# Tuning a minibinder against an Anaerostipes HPr domain

The binder covered a patch of helices and adjoining loops on an HPr domain-containing protein from Anaerostipes, where exposed hydrophobic side chains lie beside polar and basic ones. Every structure and binding effect here was computed, and none was measured.

Target: MKSHSFIIKSPQGLHARPCTTLAAAAKKFDSTVTMTFNGNCFDVCNPISLMTACVGCNDEIILSVSGNDEDKAMEEFIRIMNEELAE

Starting binder, 82 residues: SKKSKAKLTAAEEEEVVEEIEEAADEGNEEELQELVEDLVFIKDEKKARRAFRKMFKGAAPKMSDKQIEKIADFNAKANANQ

Folding the sequences together gives this model.
Amino acid sequence: MKSHSFIIKSPQGLHARPCTTLAAAAKKFDSTVTMTFNGNCFDVCNPISLMTACVGCNDEIILSVSGNDEDKAMEEFIRIMNEELAE
Amino acid sequence: SKKSKAKLTAAEEEEVVEEIEEAADEGNEEELQELVEDLVFIKDEKKARRAFRKMFKGAAPKMSDKQIEKIADFNAKANANQ
């Protein structure tokens, strides 16, 4: 299992578009991908569930990946958070 | 789910809303999850709010109406600003 903390920098928080980006990425891997926010866990493959978390700008989330391709999965999520969701 | 379509016509936006409403009425959560990818392209704030509200009522029925309205409004405004 690999876990990584991220600060949400999008001014609009984790709204529908970033949630669909994360869900689409999670579906590409064989690993289980979970978001933890304020002590609650969310299935990253489900963008509707992610939206209900109400993650805002400057909030901290933890992404956890566990499975056969967890290293590759975490690399992709780090790339997405730094390159696609940076603003 | 369609990608790369950066702008929807008014008719296409209404079609997406109708698809969401049908999936929600059928209890088809898997289709609702796929339709979020189309919903993000609705720029008309009133249409987007209607679609998000119906989607959350269908997929997150334990949420209160007040919570649903708040999240739907937030996401509709975010759609209009992208």
């Amino acid at each position: 299992m690999k876990s990584h903390s991220f600060i949400i920098k999008s001014p609009q928080g984790l709204h529908a578009r970033p949630c669909t980006t994360l869900a689409a990425a999670a579906k590409k891997f064989d690993s289980t991908v979970t978001m933890t926010f304020n002590g609650n866990c969310f299935d990253v493959c489900n963008p509707i569930s992610l939206m209900t978390a109400c993650v805002g700008c400057n909030d901290e989330i933890i992404l956890s990946v566990s499975g056969n391709d967890e290293d590759k999965a975490m690399e992709e999520f780090i790339r997405i958070m730094n390159e696609e969701l940076a603003e | 789910s369609k990608k790369s379509k950066a702008k929807l016509t008014a008719a296409e936006e209404e079609e997406v809303v109708e698809e969401i409403e049908e999936a929600a009425d059928e209890g088809n959560e898997e289709e609702l999850q796929e339709l979020v990818e189309d919903l993000v392209f609705i720029k008309d704030e009133k249409k987007a709010r209607r679609a998000f509200r119906k989607m959350f009522k269908g997929a997150a029925p334990k949420m209160s109406d007040k919570q649903i309205e708040k999240i739907a409004d937030f996401n509709a405004k975010a759609n209009a600003n992208q």

Each step made replacements in the incumbent, the best binder up to that point.

## 1. Q33T and N75W

Binder Gln33, in helix 2, lay against target Asn46, Pro47 and Ile48, while Asn75, in helix 4, hydrogen-bonded to the target's Ala16 backbone. The prediction was that this pair would bind worse. Threonine kept only Pro47. Tryptophan gained packing and a bond to the target's Met51 backbone, but contacts elsewhere loosened, perhaps because of its bulk.

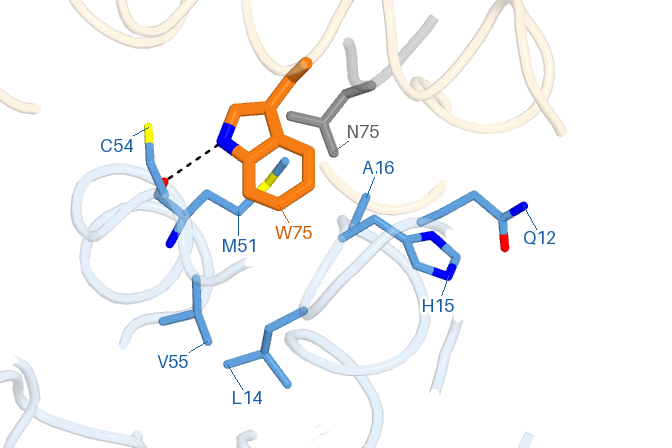
N75W near target His15 and Met51, with the old side chain gray, the new one orange and the target blue. In every panel, a dashed line is a polar contact in that particular model; the text follows the consensus of the predictions, so the two can differ.

## 2. I71H and N81L

In binder helix 4, Ile71 rested on target Cys54 and Asn81 grazed target Gln12. The replacements seemed to diminish predicted affinity sharply. Histidine bonded to the target's Thr52 backbone, and leucine stayed marginal. A polar ring may be a poor substitute for aliphatic packing here.

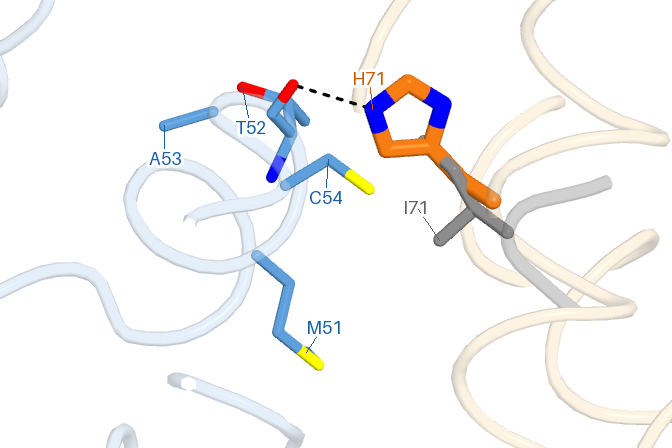
I71H beside target Thr52 and Cys54.

## 3. Q33S and N79V

Binder Gln33 spanned target Asn46 to Ile48, whereas Asn79 had no lasting contact. The computed call was that binding went down. Serine hydrogen-bonded to Asn46 but gave up Ile48, and valine made no steady contact. As with threonine, a short side chain probably covered too little.

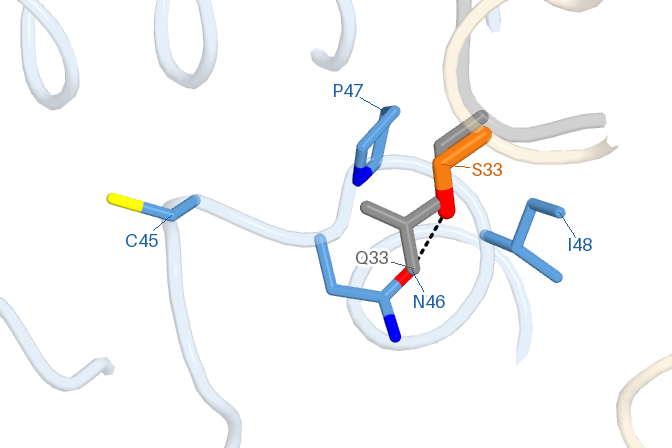
Q33S beside target Asn46, Pro47 and Ile48.

## 4. F52N and A78I

Binder Phe52, in helix 3, covered target Ala16 and Met51, and Ala78, in helix 4, met target Gln12 and His15. With these changes, the binder was expected to bind much worse. Asparagine only brushed Met51, while isoleucine kept alanine's partners. Lost hydrophobic cover, crowding or both could be responsible.

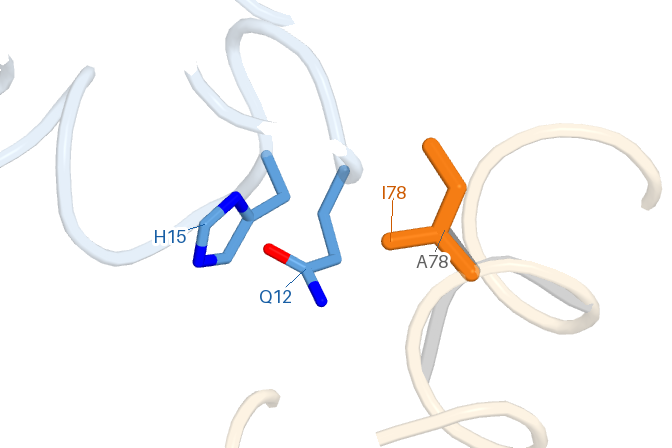
A78I near target Gln12 and His15, with the old binder laid onto the new pose.

## 5. F52M and F74L

Binder Phe52 sat on target Ala16 and Met51, and Phe74 on target Gln12 and His15. The pair appeared to lower modelled affinity. Methionine lost Ala16 and leucine lost His15, suggesting that greasy side chains alone could not match the rings' breadth.

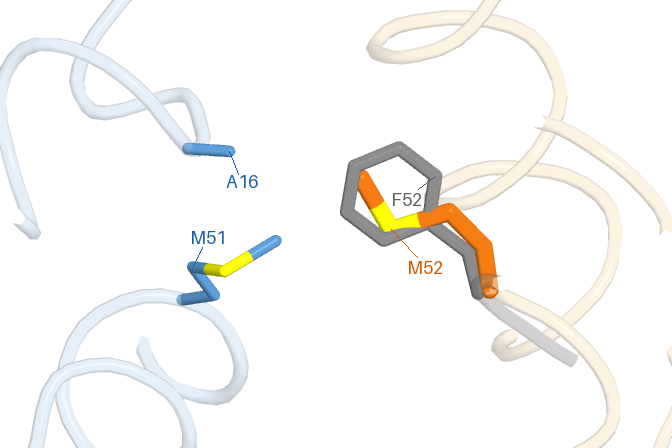
F52M beside target Ala16 and Met51.

## 6. L32M and F56N

Binder Leu32 skimmed target Ile48, while Phe56, in helix 3, covered target Ile48, Met51 and Thr52. The verdict was a steep fall in predicted binding. The complex could not be placed reliably, leaving no new contacts to interpret. An amide would plausibly suit this hydrophobic patch poorly.

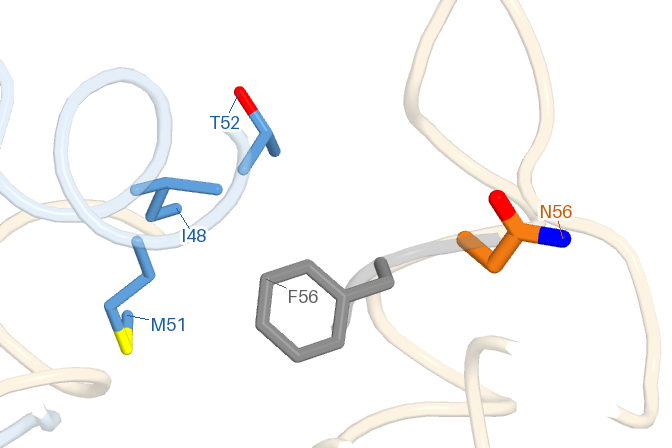
F56N near target Ile48, Met51 and Thr52, with the variant laid onto the earlier pose.

## 7. F56M and I71M

Binder Phe56 lay across target Ile48, Met51 and Thr52, and Ile71 touched target Cys54. This variant was predicted to bind about equally well, and the incumbent stayed. Binder Met56 held Ile48 and Met51, and Met71 held Cys54. Flexible hydrophobic chains apparently preserved enough packing.

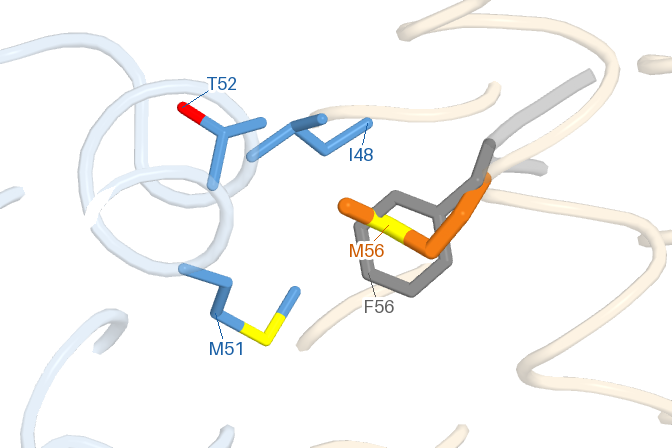
F56M against target Ile48, Met51 and Thr52.

## 8. V40A and Q67R

Binder Val40, in helix 2, touched target Ala16 and Arg17, while Gln67, in helix 4, had no stable partner. Together the replacements seemed to enhance predicted affinity, and both entered the incumbent. Alanine kept valine's contacts, binder Phe41 now reached Arg17, and the new arginine grazed target Thr52. The smaller residue may have let helix 2 settle closer, though neither change was tried alone.

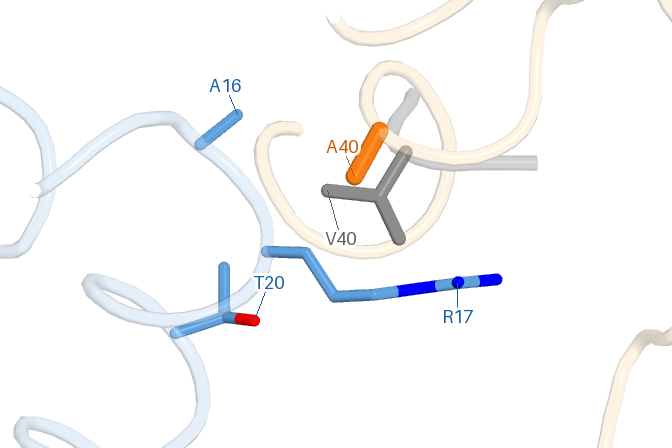
V40A beside target Ala16, Arg17 and Thr20.

## 9. A78D and N81T

Binder Ala78 met target Gln12 and His15, and Asn81 just reached Gln12. Here the computed call was sharply down. Aspartate hydrogen-bonded to His15, while threonine lost steady contact. The bond may not have repaid the cost of partly burying a charge.

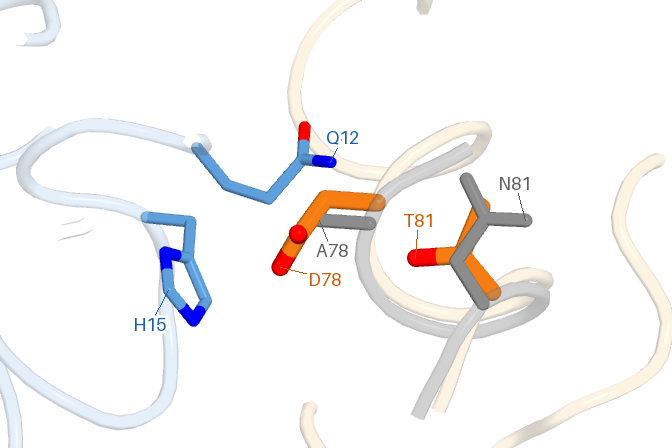
A78D and N81T near target Gln12 and His15.

## 10. Q33S and I71Y

Binder Gln33 covered target Asn46 to Ile48, and Ile71 now touched target Thr52 as well as Cys54. The variant was expected to bind far worse. Serine kept only Pro47, and tyrosine bonded to the Thr52 backbone, as histidine had. Reduced cover and an awkward ring may both have contributed.

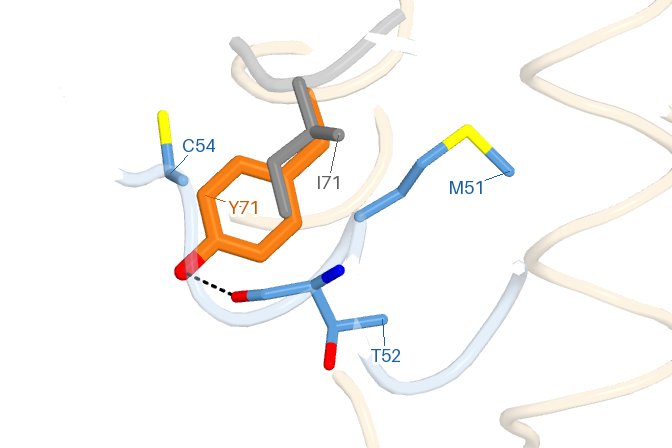
I71Y beside target Thr52 and Cys54.

## 11. M55A and R67Q

Binder Met55, in helix 3, leaned on target Ile48, and Arg67 brushed target Thr52. These replacements appeared to cut modelled affinity severely. Alanine hardly reached Ile48 and glutamine had no steady partner. Uncovering Ile48 likely mattered, although the reversal at 67 could share the blame.

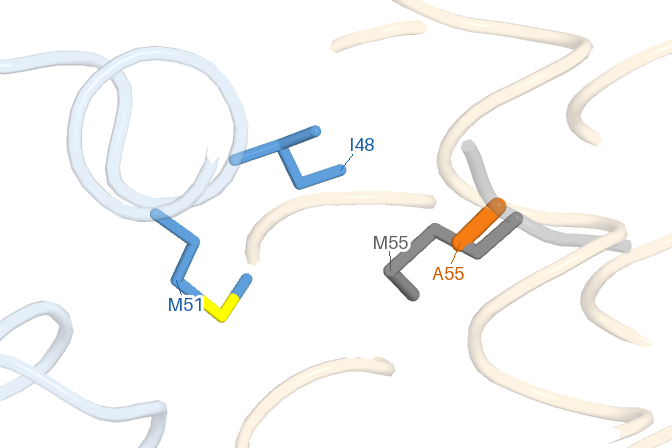
M55A near target Ile48 and Met51.

## 12. E29K and R67K

Binder Glu29, in helix 2, hydrogen-bonded to target Asn46, and Arg67 lightly touched target Thr52. Predicted binding came out flat, so the incumbent remained. Binder Lys29 lost its bond while Lys67 gained one to the Thr52 backbone. Either these bonds mattered little or the changes cancelled.

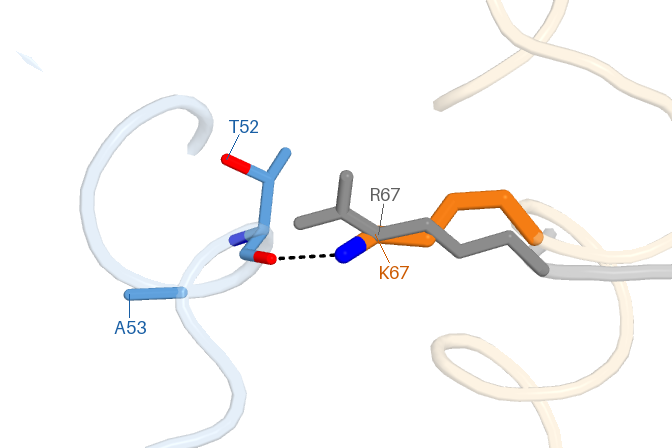
R67K near target Thr52 and Ala53.

## 13. F52G and I71F

Binder Phe52 covered target Ala16 and Met51, and Ile71 sat on target Thr52 and Cys54. The result was predicted to bind much worse. Glycine lost contact, while phenylalanine kept isoleucine's partners. Removing a ring probably left a gap, and glycine also tends to destabilize helices.

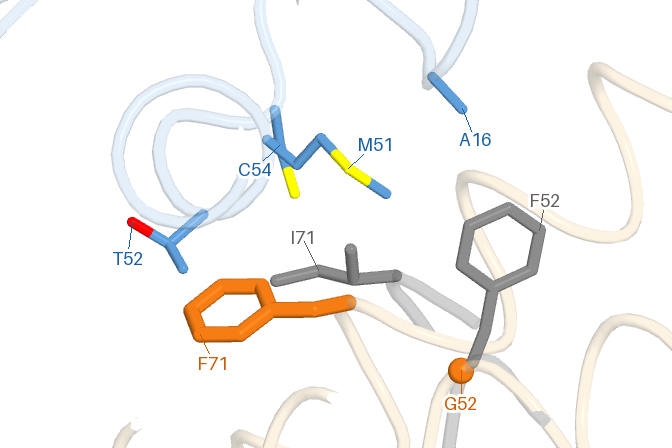
I71F and F52G near target Ala16, Met51, Thr52 and Cys54.

## 14. L32W and F56M

Binder Leu32 grazed target Ile48, and Phe56 spanned target Ile48, Met51 and Thr52. The pair seemed to diminish computed affinity greatly. Tryptophan pressed on Ile48, binder Gln33 lost that contact, and methionine retained only Ile48. Since F56M was tolerated in step 7, tryptophan may have wedged its neighbors away.

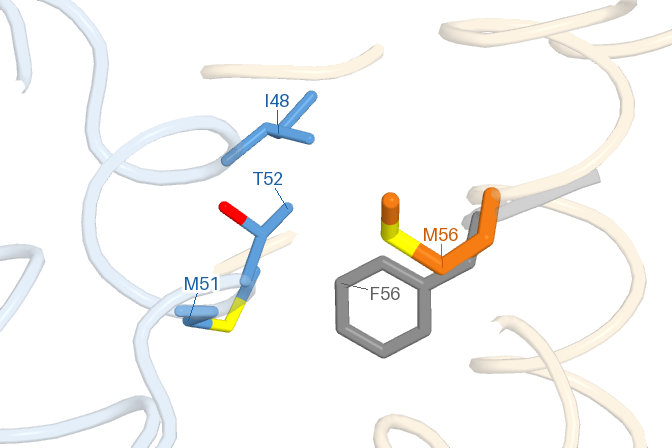
F56M beside target Ile48, Met51 and Thr52.

## 15. E37D and N81D

Binder Glu37 and Asn81 made only glancing contact with target Thr20 and Gln12, respectively. The call was no real change in predicted binding, and neither replacement was kept. Each aspartate sat more closely against the same partner. These edge positions presumably had enough solvent to accommodate charge.

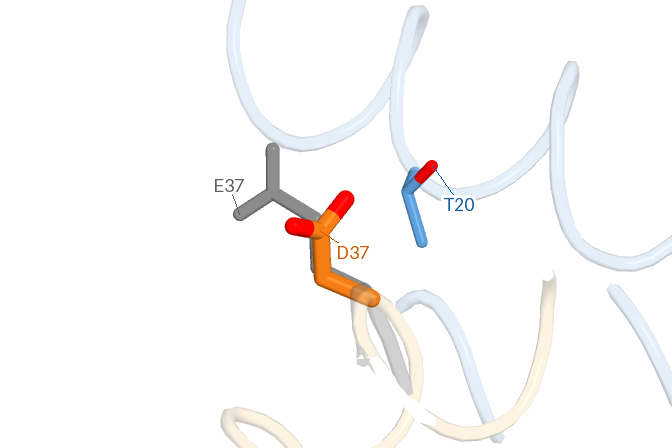
E37D beside target Thr20.

## 16. F74L and A78L

Binder Phe74 and Ala78 both touched target Gln12 and His15. With leucines there, the binder was expected to bind far worse. Binder Leu78 kept both partners, but Leu74 lost contact. Every enlargement at 78 had accompanied a large drop, hinting at limited room.

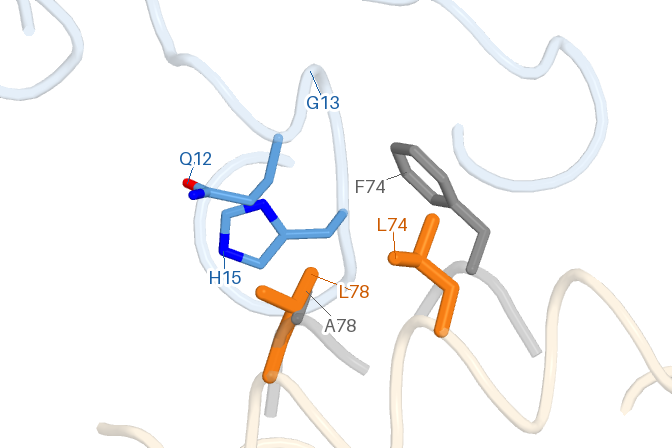
A78L and F74L near target Gln12 and His15.

## 17. V36Q and F52Y

Binder Val36, in helix 2, nestled among target Thr20, Pro47, Ile48 and Met51, while Phe52 covered Ala16 and Met51. Modelled affinity appeared to drop steeply. Glutamine bonded to Thr20 but lost Pro47 and Ile48, tyrosine made only faint contact, and binder Asn75 lost its backbone bond. Added polar groups likely disrupted the hydrophobic center.

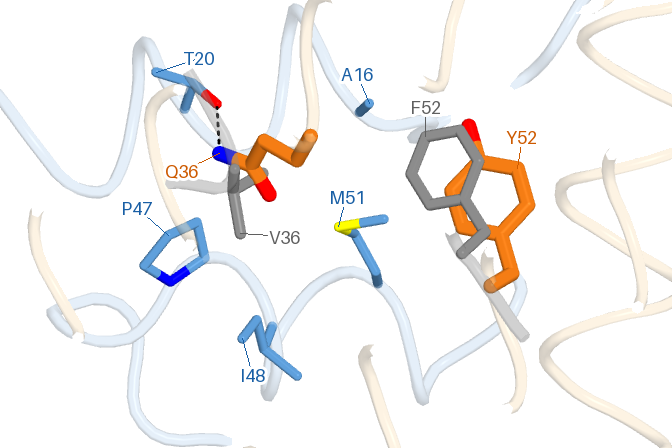
V36Q and F52Y near target Ala16, Thr20, Pro47, Ile48 and Met51.

## 18. N75I and Q82V

Binder Asn75 touched target His15 and bonded to the Ala16 backbone, while terminal Gln82 bonded to target Arg17. The computed call was far down. Isoleucine moved to target Met51 and valine to His15. Neither side chain can hydrogen-bond, which may have left polar target groups unsatisfied.

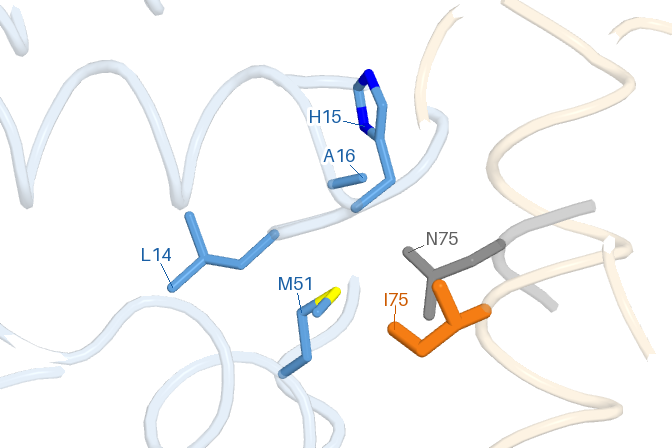
N75I near target His15, Ala16 and Met51.

## 19. Q33I and N75H

Binder Gln33 covered target Asn46, Pro47 and Ile48, and Asn75 engaged target His15 and the Ala16 backbone. This variant was predicted to bind better and became the incumbent. Isoleucine kept glutamine's partners with a more hydrophobic surface. Histidine packed on target His15 and Met51 and bonded to the Met51 backbone, like tryptophan in step 1 but with less bulk. Either replacement, or both, could explain the gain.

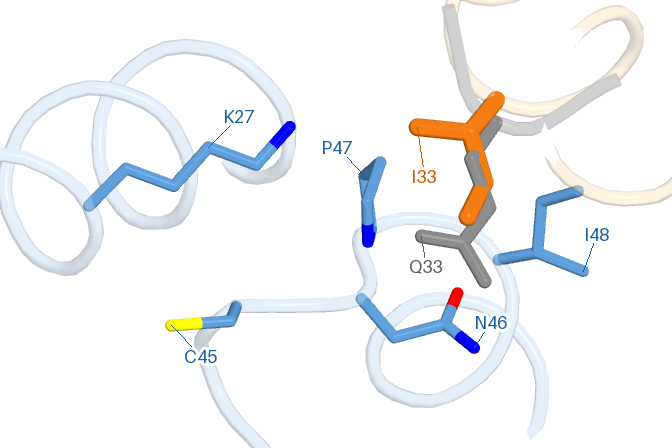
Q33I against target Asn46, Pro47 and Ile48.

## The resulting design

The best design carried Q33I, V40A, Q67R and N75H. Its modelled interface was confident, and its predicted binding was far better than the starting binder's.

Final binder: SKKSKAKLTAAEEEEVVEEIEEAADEGNEEELIELVEDLAFIKDEKKARRAFRKMFKGAAPKMSDKRIEKIADFHAKANANQ

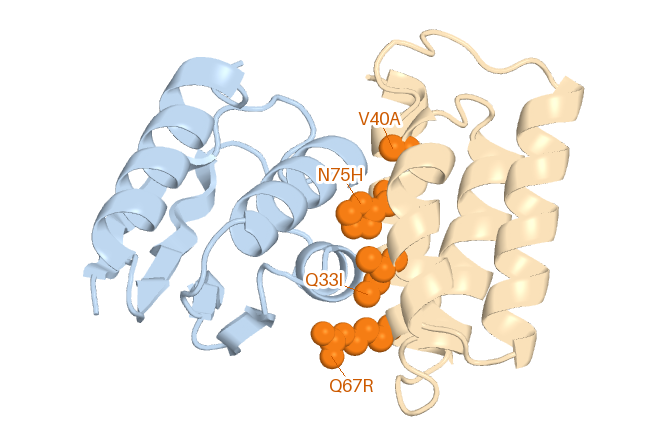
The final complex, with the target pale blue, the binder pale orange and changed side chains as orange spheres.

## What this target wants

Because replacements came in pairs, preferences at single positions remain inferences. The predictions favor hydrophobic cover over target Pro47, Ile48 and Met51, supplied by binder Ile33, Val36, Met55 and Phe56, with Phe52 over target Ala16. Shortening these side chains or making them polar generally lowered predicted binding, although methionine at 56 was tolerated in one pairing.

Around target Gln12, His15, Ala16 and Arg17, they favor alanine at binder positions 40 and 78, and a modestly sized hydrogen-bond donor such as histidine at 75. Near target Thr52 and Cys54, they favor an aliphatic chain at binder position 71, arginine or lysine at 67, and retaining Phe74. They argue against rings at 71, tryptophan at 32, and trading hydrophobic packing for a new hydrogen bond.